The binder covers a patch of its target where a helix, carrying both charged and hydrophobic side chains, runs through a short loop into a strand. The target is an acetolactate synthase small subunit-like ACT domain-containing protein from Empedobacter, and the binder is an antibody Fv. Every structure and binding effect here is computed, not measured.

Target sequence: METIHLTVENQVGALERIITVFTRNRININHLEVVQQQNNLANVEITYHPTHLTKDKLVLQFYRIIEIKHINSNKL

Starting design: VH: QVQLVQSGAEVKKPGSSVKVSCKASGYTKTINLDHWVRQAPGQGLEWIGVIWLSDGSTAYNQKFKGRATITADKSTSTAYMELSSLRSEDTAVYYCARFSLDEGYFPSHVFVWGQGTLVTVSS VL: QIQLTQSPSSLSASVGDRVTITCSASSSVDSVYWYQQKPGKAPKAWIYKTNELASGVPSRFSGSGSGTDYTLTISSLQPEDFATYYCQQDEDDIATFGGGTKVEIK

Structure prediction before any mutation:
């Protein structure tokens, strides 16, 4: 299992674009959590099954999404 | 501050090949992509392809597939672009450009261009 | 591959004018990048991710857009803004550049 943490602005439509990254890469999501924060931000945590797609390539796909302000792919 | 230094200008005959090098120096982020772009005299920018330094995977502009080969040597921090079966219309300035990204915090990204390498193809 | 069409191909404007350059994609992209190139020089990164100015870019520059339609705007044109501007996209790890917009000062 791999986990990615995102900080996302204005998550209407933004969440759809985030999920589309997983769909486009044929990655199954195991857990999705969205926690609203102040200042029109949300923390999004996604747990998924590892694929042949590297973390670096996945991170760059999220980087292109304007509403994503922070990306953390490290595990504890 | 990443700096990219490219190999010197080259004059080639039609049908030959050219290999341009691009040496990176300075701080390196965790995610690095080396792009290759060319610009014919008086023309716009044309993307050739990219290499991901982490795993050596590549992607190419369909126009150059079969003629362009992009490689990298992590130990020397040097990327290469080889273009085969040269024609006069391949005369251009060839640029390497590095996109670098650290995840985690605010976008910590940089995109730096090399100085360019003039390749002249003439009979 | 996604084609980018920049408009206009060239323009002339006076110092102080508001200038808008458009970049239209043949299909939806998540973001575009903008580059400034002066004659005889390598391009410089100018705007990342549609609207994030590169370090040292004056605040008179801005970027906006989504989907297929993107813009670069100069709120008050200055003589040093004479350059050619390129948009670029890299959806699906295949990059393309727009044809460029040459900005000339009257």
């Amino acid at each position: 299992m791999e986990t990615i943490h995102l900080t996302v602005e204005n998550q209407v439509g933004a969440l759809e674009r985030i999920i589309t990254v997983f769909t486009r890469n044929r990655i199954n999501i195991n857990h999705l959590e969205v926690v609203q924060q102040q200042n029109n931000l949300a923390n999004v945590e996604i747990t998924y099954h590892p694929t042949h797609l590297t973390k670096d390539k996945l991170v760059l796909q999220f980087y292109r999404i304007i509403e994503i302000k922070h990306i953390n792919s490290n595990k504890l | 501050q990443v700096q990219l230094v490219q190999s010197g200008a080259e004059v080639k005959k039609p049908g030959s090949s050219v290999k341009v090098s691009c040496k990176a120096s300075g701080y390196t982020k965790t995610i690095n992509l080396d792009h290759w772009v060319r610009q014919a005299p008086g023309q716009g920018l044309e993307w050739i392809g990219v290499i991901w330094l982490s795993d050596g995977s590549t992607a190419y502009n369909q126009k150059f597939k079969g003629r362009a080969t992009i490689t990298a040597d992590k130990s020397t921090s040097t990327a290469y672009m080889e273009l085969s079966s040269l024609r006069s219309e391949d005369t251009a300035v060839y640029y390497c450009a590095r996109f670098s990204l650290d995840e985690g915090y605010f976008p910590s990204h940089v995109f730096v261009w090399g100085q360019g390498t003039l390749v002249t193809v003439s009979s | 591959q996604i084609q980018l069409t920049q408009s206009p191909s060239s323009l002339s404007a006076s110092v102080g004018d508001r200038v808008t350059i458009t970049c239209s994609a043949s299909s939806s992209v998540d973001s575009v990048y903008w580059y400034q190139q002066k004659p005889g020089k390598a391009p410089k990164a100018w705007i990342y991710k549609t609207n994030e100015l590169a370090s040292g870019v004056p605040s008179r520059f801005s970027g906006s857009g989504s989907g297929t339609d993107y813009t670069l705007t100069i709120s008050s044109l200055q003589p040093e803004d004479f350059a050619t501007y390129y948009c670029q996209q890299d959806e699906d790890d295949i990059a393309t550049f727009g044809g460029g917009t040459k900005v000339e000062i009257k």

Residues are numbered sequentially along each chain, not by an antibody scheme. Binder residues are marked heavy or light, and unmarked ones belong to the target. Each mutant is built on and compared with the parent, the best design so far.

Q: True or false: heavy H109D with light K49W would cost the binder some of its binding.

A: True, and the predicted loss is large. Heavy H109 in CDR-H3 rests against Y63 and hydrogen bonds to it, while aspartate finds no steady partner. In CDR-L2, tryptophan keeps light K49's contacts with Y63 but drops its hydrogen bond to the I68 backbone. Either mutation could be responsible.

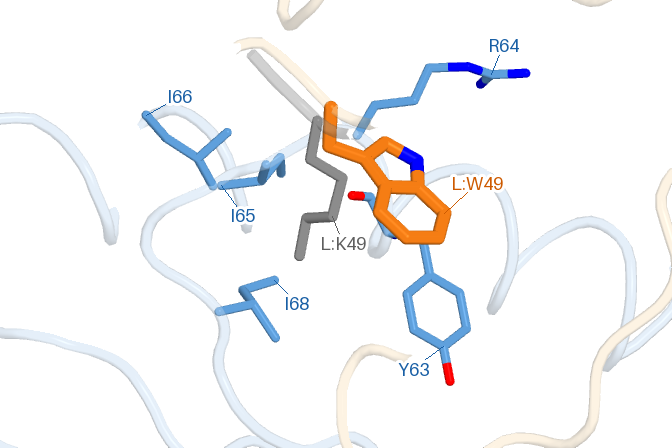
Light K49W beside target Y63 and I68, with the old side chain in gray, the new one in orange and target residues in blue. Only one of the repeated predictions is pictured each time, with dashes for its possible hydrogen bonds; the description keeps to bonds found in a majority of the models.

Q: Is light S31D with light T50I a gain, a loss or neutral for binding?

A: A predicted loss. Light 31 in CDR-L1 still lies against R64, but its new negative charge yields no salt bridge. In CDR-L2, isoleucine loses the threonine's contact with I66. Light Y33 also leaves Y63 and light K49 releases the I68 backbone, suggesting that the disturbance spreads.

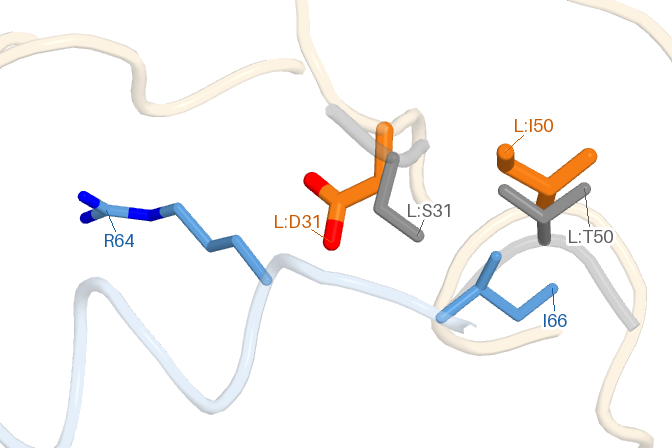
Light S31D and T50I near target R64 and I66.

Q: Does heavy E103V with heavy Y105K reduce how well the binder holds on?

A: No, the modelled hold becomes firmer, and this mutant becomes the parent. Heavy E103 in CDR-H3 touches V59 and I71 and hydrogen bonds to S73. Valine gives up those bonds and sits against I71 and N72. Heavy 105 only grazes H70 as either residue. A compact hydrophobic side chain may suit I71 better than a partly buried charge, though the two mutations are not tested separately.

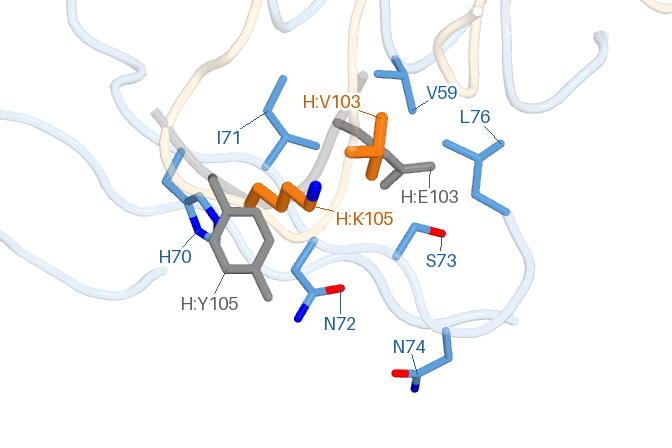
Heavy E103V and Y105K near target V59, H70, I71, N72 and S73.

Q: Rank heavy S54R with light D93S against the parent: which binds more strongly?

A: The parent, by a wide predicted margin. Heavy 54 in CDR-H2 trades a hydrogen bond with D56 for a salt bridge, while light 93 in CDR-L3 loses its salt bridge with R64. Light E91 switches from R24 to R64. The new charge pairs apparently fail to replace the original arrangement.

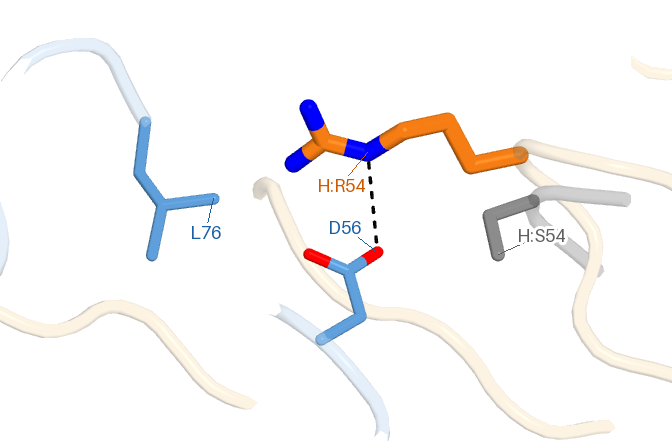
Heavy S54R near target D56 and L76.

Q: If heavy W52P and heavy S54R go in, is the complex more or less stable?

A: Far less stable, by prediction. In the parent, heavy W52 spreads across D56, K57 and L60, and heavy S54 hydrogen bonds to D56. The mutant cannot be placed reliably on the target, so its contacts are unknown. Proline removes a broad ring and may also distort CDR-H2.

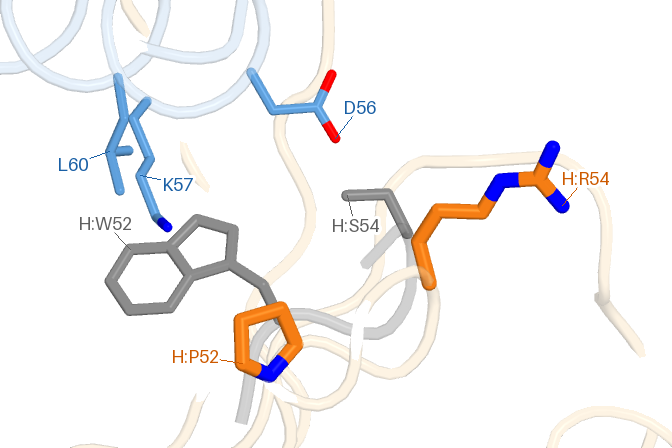
Heavy W52P and S54R laid onto the parent's pose, near target D56, K57 and L60.

Q: True or false: heavy W52Y with heavy S57D would weaken binding.

A: False; predicted binding is about the same, and the parent stays. Tyrosine keeps the tryptophan's contacts with K57 and L60, though not D56, and heavy 57 turns its hydrogen bond with K57 into a salt bridge. Light D93 moves from R64 to K57, and light E91 leaves R24. These gains and losses may cancel.

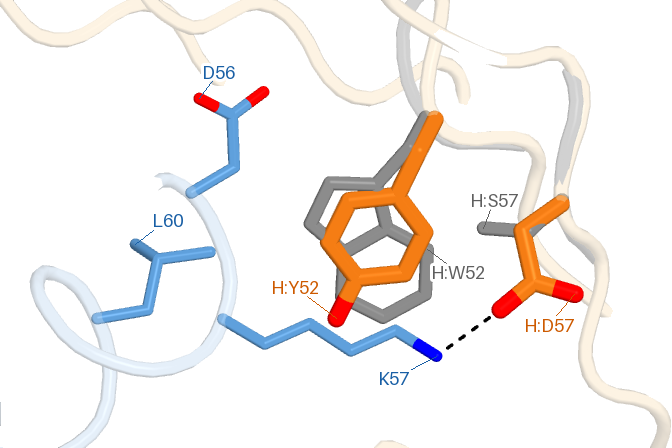
Heavy W52Y and S57D beside target D56, K57 and L60.

Q: Gain, loss or neutral: how does heavy G104R with light Y48M fare?

A: A computed loss. Heavy G104 makes a backbone-to-backbone hydrogen bond with I71 in the target strand, whereas arginine makes no lasting contact. Glycine may permit a loop shape that this pairing needs. Light 48, in the framework, only brushes Y63 before and after, making it the less likely cause.

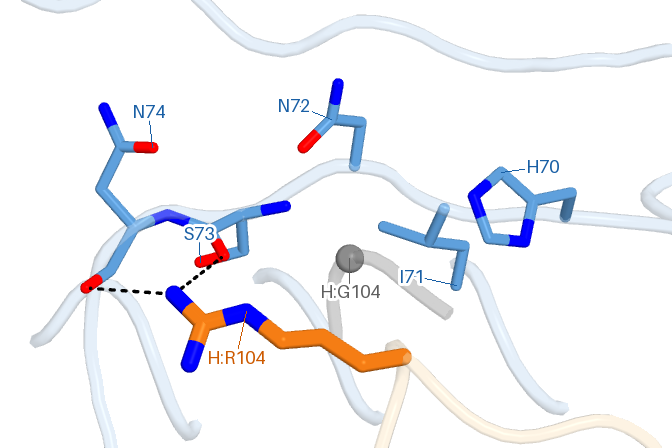
Heavy G104R near target H70, I71 and N72.

Q: May I ask whether heavy F99L with light D90P loosens the binder's hold?

A: Yes, the predicted hold is much weaker. Heavy F99 in CDR-H3 spans L60 and Y63, but leucine reaches only L60, and heavy H109 loses Y63 too. In CDR-L3, proline keeps light D90's packing and backbone hydrogen bond with R64 but cannot form its salt bridge. Two adjacent helix residues thus lose partners at once.

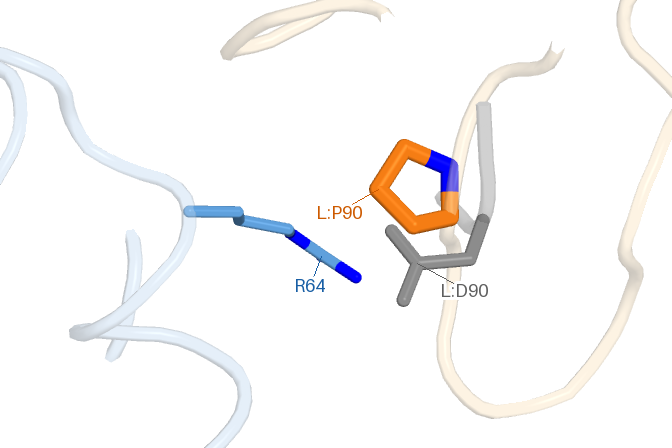
Light D90P beside target R64.

Q: Which binds more strongly, the parent or heavy S57R with light T50I?

A: The parent is predicted to be far stronger. Heavy S57 hydrogen bonds to K57; arginine bonds to T54 instead and brings a positive charge close to that lysine, so repulsion is a plausible cause. Light 50 keeps its contact with I66 this time, although light K49 loses a hydrogen bond to the I65 backbone.

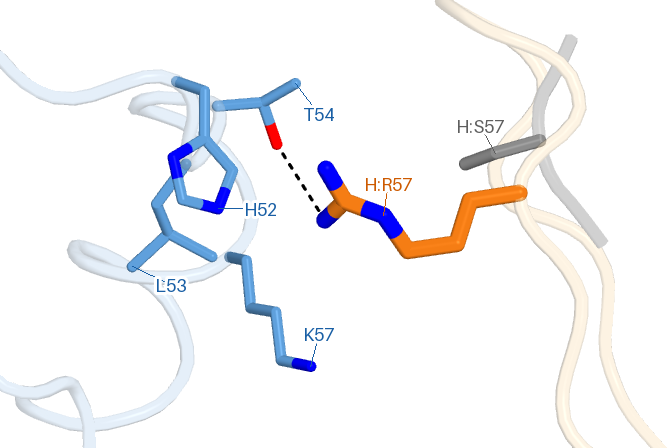
Heavy S57R near target T54 and K57.

Q: With heavy L33W and light D93Y, would the complex be more or less stable?

A: Much less stable in the model. Tryptophan in CDR-H1 presses on L60, which the leucine hardly reaches. Tyrosine abandons light D93's salt bridge with R64 to touch L53, K57, L60 and Q61, hydrogen bonding to Q61 and the K57 backbone. Meanwhile heavy F99 comes off L60, and light D90 stops packing against R64. The bulky newcomers may displace better contacts than they add.

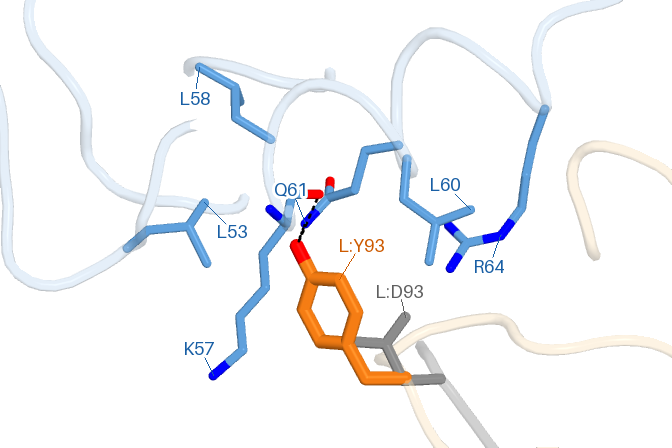
Light D93Y among target L53, K57, L60, Q61 and R64.

Q: True or false: heavy L101F with light E91D would cost some binding.

A: True, predicted binding falls. Heavy L101 in CDR-H3 touches Y63, and phenylalanine adds V59 and I71. The shorter acid at light 91 loses the salt bridge with R24 and only skims R64, while light S31 slips off R64. The contacts do not reveal which mutation does the harm.

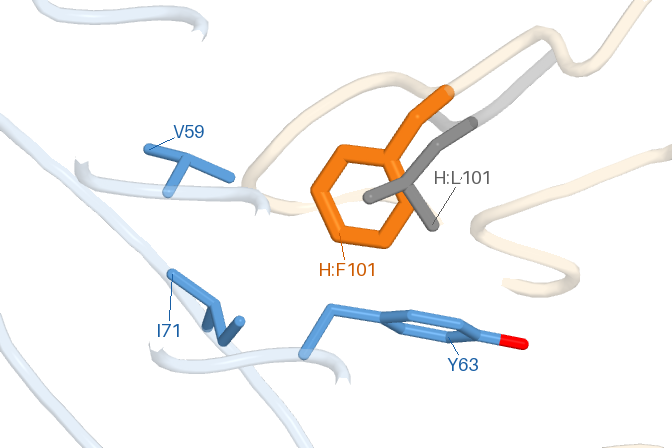
Heavy L101F beside target V59, Y63 and I71.

Q: How would you label light T50N with light N51L: gain, loss or neutral?

A: Loss is the prediction. Light T50 rests on I66 and light N51 grazes it, but neither replacement keeps a steady contact. Neighboring light K49 also loses its hydrogen bonds to the I65 and I68 backbones, so CDR-L2 seems to fit the target loop less closely.

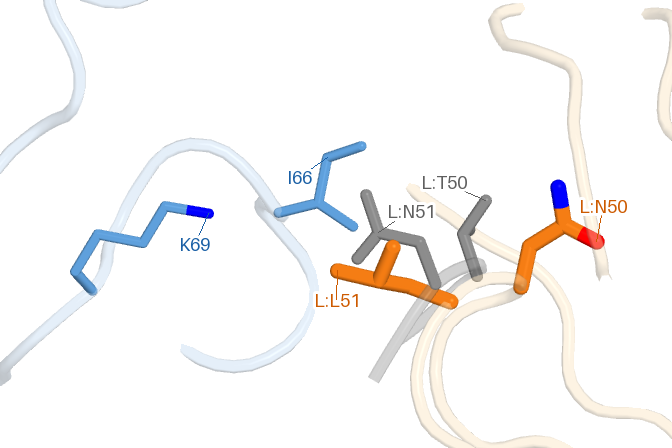
Light T50N and N51L near target I66 and K69.

Q: Does light Y33L with light Y48A reduce the binder's grip?

A: Yes, the computed grip drops sharply. Light Y33 in CDR-L1 sits against Y63, and leucine does not. Light 48 remains at the fringe of Y63, but heavy H109 stops packing there and light D93 loses R64. The two tyrosines may help support the binder's surface around Y63.

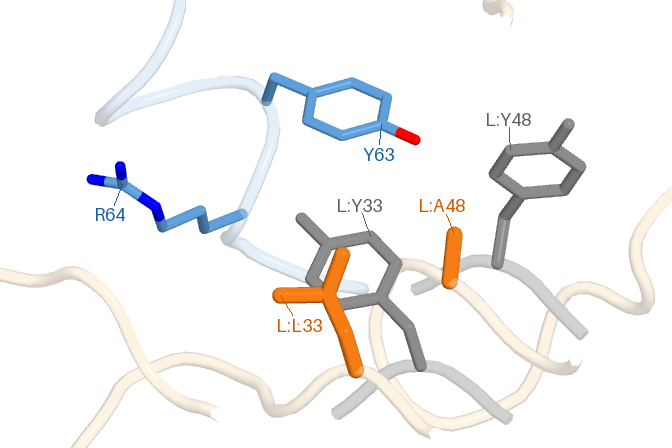
Light Y33L and Y48A near target Y63 and R64.

Q: Rank heavy W52M with heavy L101I against the parent: which holds more tightly?

A: The parent is expected to hold more tightly. Methionine keeps the tryptophan's contacts with D56 and K57 but misses L60. Heavy F99 loses L60 as well, though heavy I31 picks it up. Heavy 101 touches Y63 as either residue. Since the earlier mutant with tyrosine at heavy 52 holds its own, an aromatic ring over L60 may be what matters.

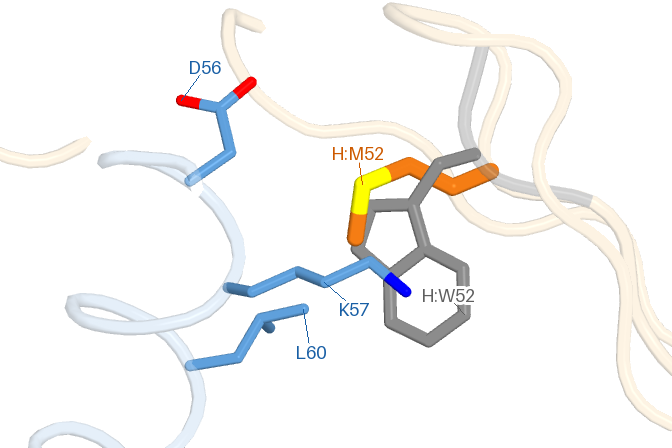
Heavy W52M beside target D56, K57 and L60.

Q: Would heavy I31Y with light E52D make the complex more or less stable?

A: Less stable, as modelled. Heavy I31 in CDR-H1 touches D56 and V59, while tyrosine keeps only D56. Light E52 in CDR-L2 forms a salt bridge with K69 that aspartate does not, probably because it is one carbon shorter.

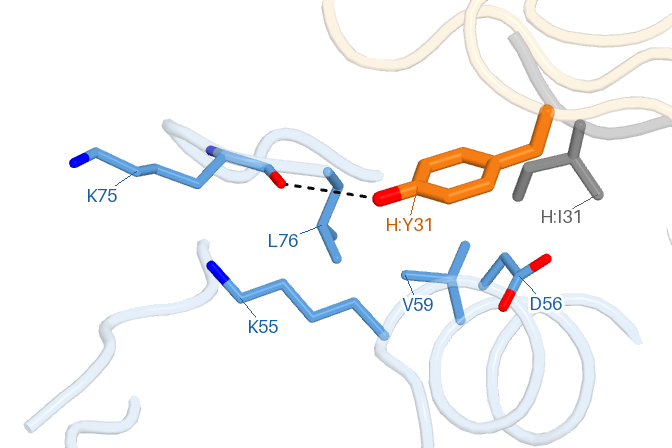
Heavy I31Y near target D56 and V59.

Q: True or false: heavy L101I with heavy P107Y would take away some binding.

A: False; it gains predicted binding and becomes the parent. Heavy P107 in CDR-H3 scarcely meets H70, whereas tyrosine lies along K69, H70 and I71. The heavy G104 backbone adds a hydrogen bond to H70, although light E91 loses R24. Heavy 101 simply keeps its contact with Y63, so fuller coverage of the strand is the likelier explanation, but no mutant isolates it.

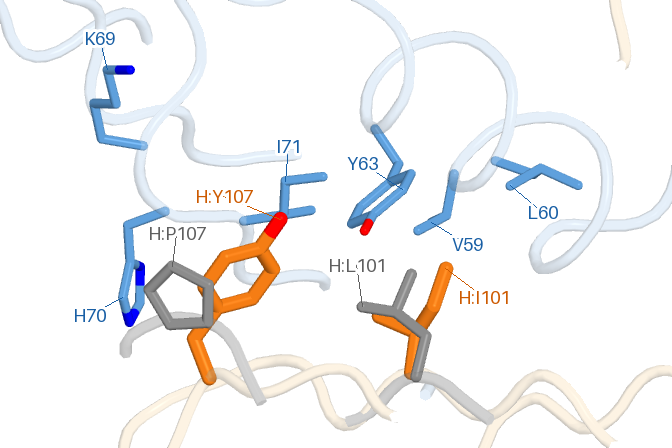
Heavy L101I and P107Y near target Y63, K69, H70 and I71.

Q: Is heavy V103E with heavy Y107P a gain, a loss or neutral?

A: A predicted loss. Both mutations restore starting residues. Glutamate recovers its hydrogen bonds to S73 and touches V59, but gives up the valine's packing with I71 and L76. Proline keeps only K69 of the tyrosine's three partners. This supports the idea that packing along the strand is worth more than the bonds to S73.

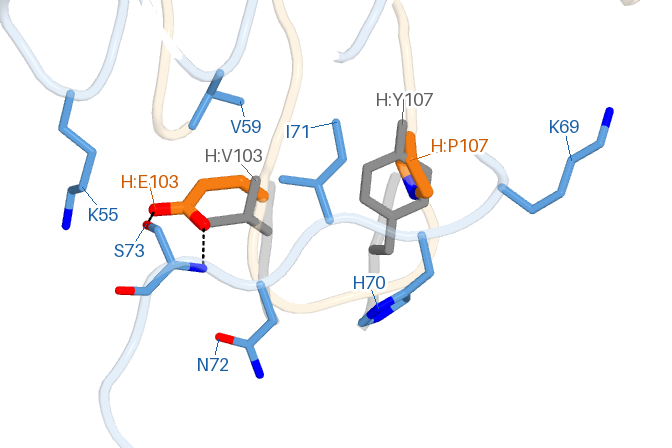
Heavy V103E and Y107P near target V59, K69, H70, I71 and S73.

Q: If you don't mind my asking, does heavy S54D with heavy D55I weaken the hold?

A: Yes, the modelled hold is reduced. Heavy 54 exchanges its hydrogen bond with D56 for a negative charge next to that acid. Heavy 55 gives up a salt bridge with K57 to lean on L53. Both mutations plausibly spoil the charge match between CDR-H2 and the helix.

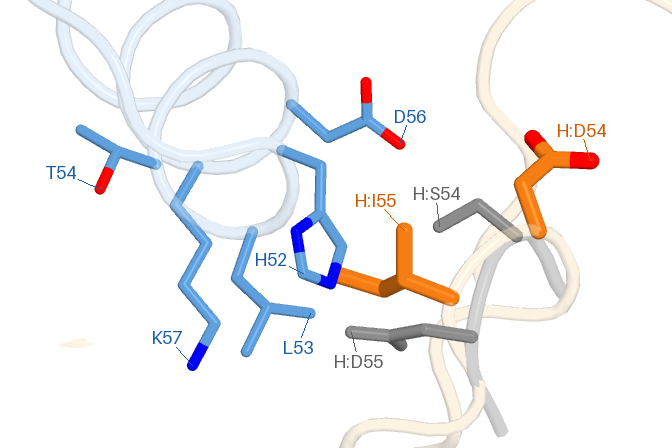
Heavy S54D and D55I near target L53, D56 and K57.

The best design overall carries heavy L101I, E103V, Y105K and P107Y, all in CDR-H3, with the light chain unchanged. It is predicted to bind better than the starting design, and its interface is modelled with confidence.

Final design: VH: QVQLVQSGAEVKKPGSSVKVSCKASGYTKTINLDHWVRQAPGQGLEWIGVIWLSDGSTAYNQKFKGRATITADKSTSTAYMELSSLRSEDTAVYYCARFSIDVGKFYSHVFVWGQGTLVTVSS VL: QIQLTQSPSSLSASVGDRVTITCSASSSVDSVYWYQQKPGKAPKAWIYKTNELASGVPSRFSGSGSGTDYTLTISSLQPEDFATYYCQQDEDDIATFGGGTKVEIK

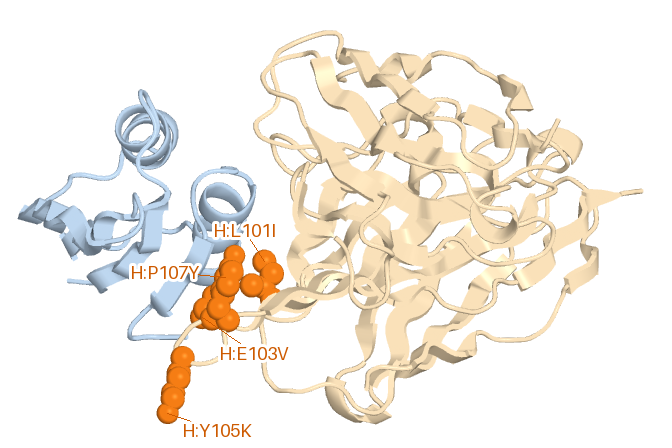
The whole final complex, with the target in pale blue, the binder in pale orange and side chains that differ from the start as orange spheres.

So what does this target want? Because the mutations come in pairs, preferences at single positions are inferences. On the helix, the predictions favor keeping L60 and Y63 well covered: aromatic rings at heavy 52, heavy 99 and light 33, leucine or isoleucine at heavy 101, and histidine at heavy 109. Along the target loop, they favor light K49 bonding to the backbone and light T50 resting on I66. On the strand, they favor a compact hydrophobic residue at heavy 103, glycine at heavy 104 for backbone pairing, and tyrosine at heavy 107.

Around that core, the predictions favor complementary polar partners: serine at heavy 54 for D56, an acid at heavy 55 and serine or aspartate at heavy 57 for K57, and acids at light 90 and light 93 for R64. They argue against placing like charges beside D56 or K57, removing the rings around L60 and Y63, and adding bulk at heavy 33 and light 93 together, where new contacts come at the expense of existing ones.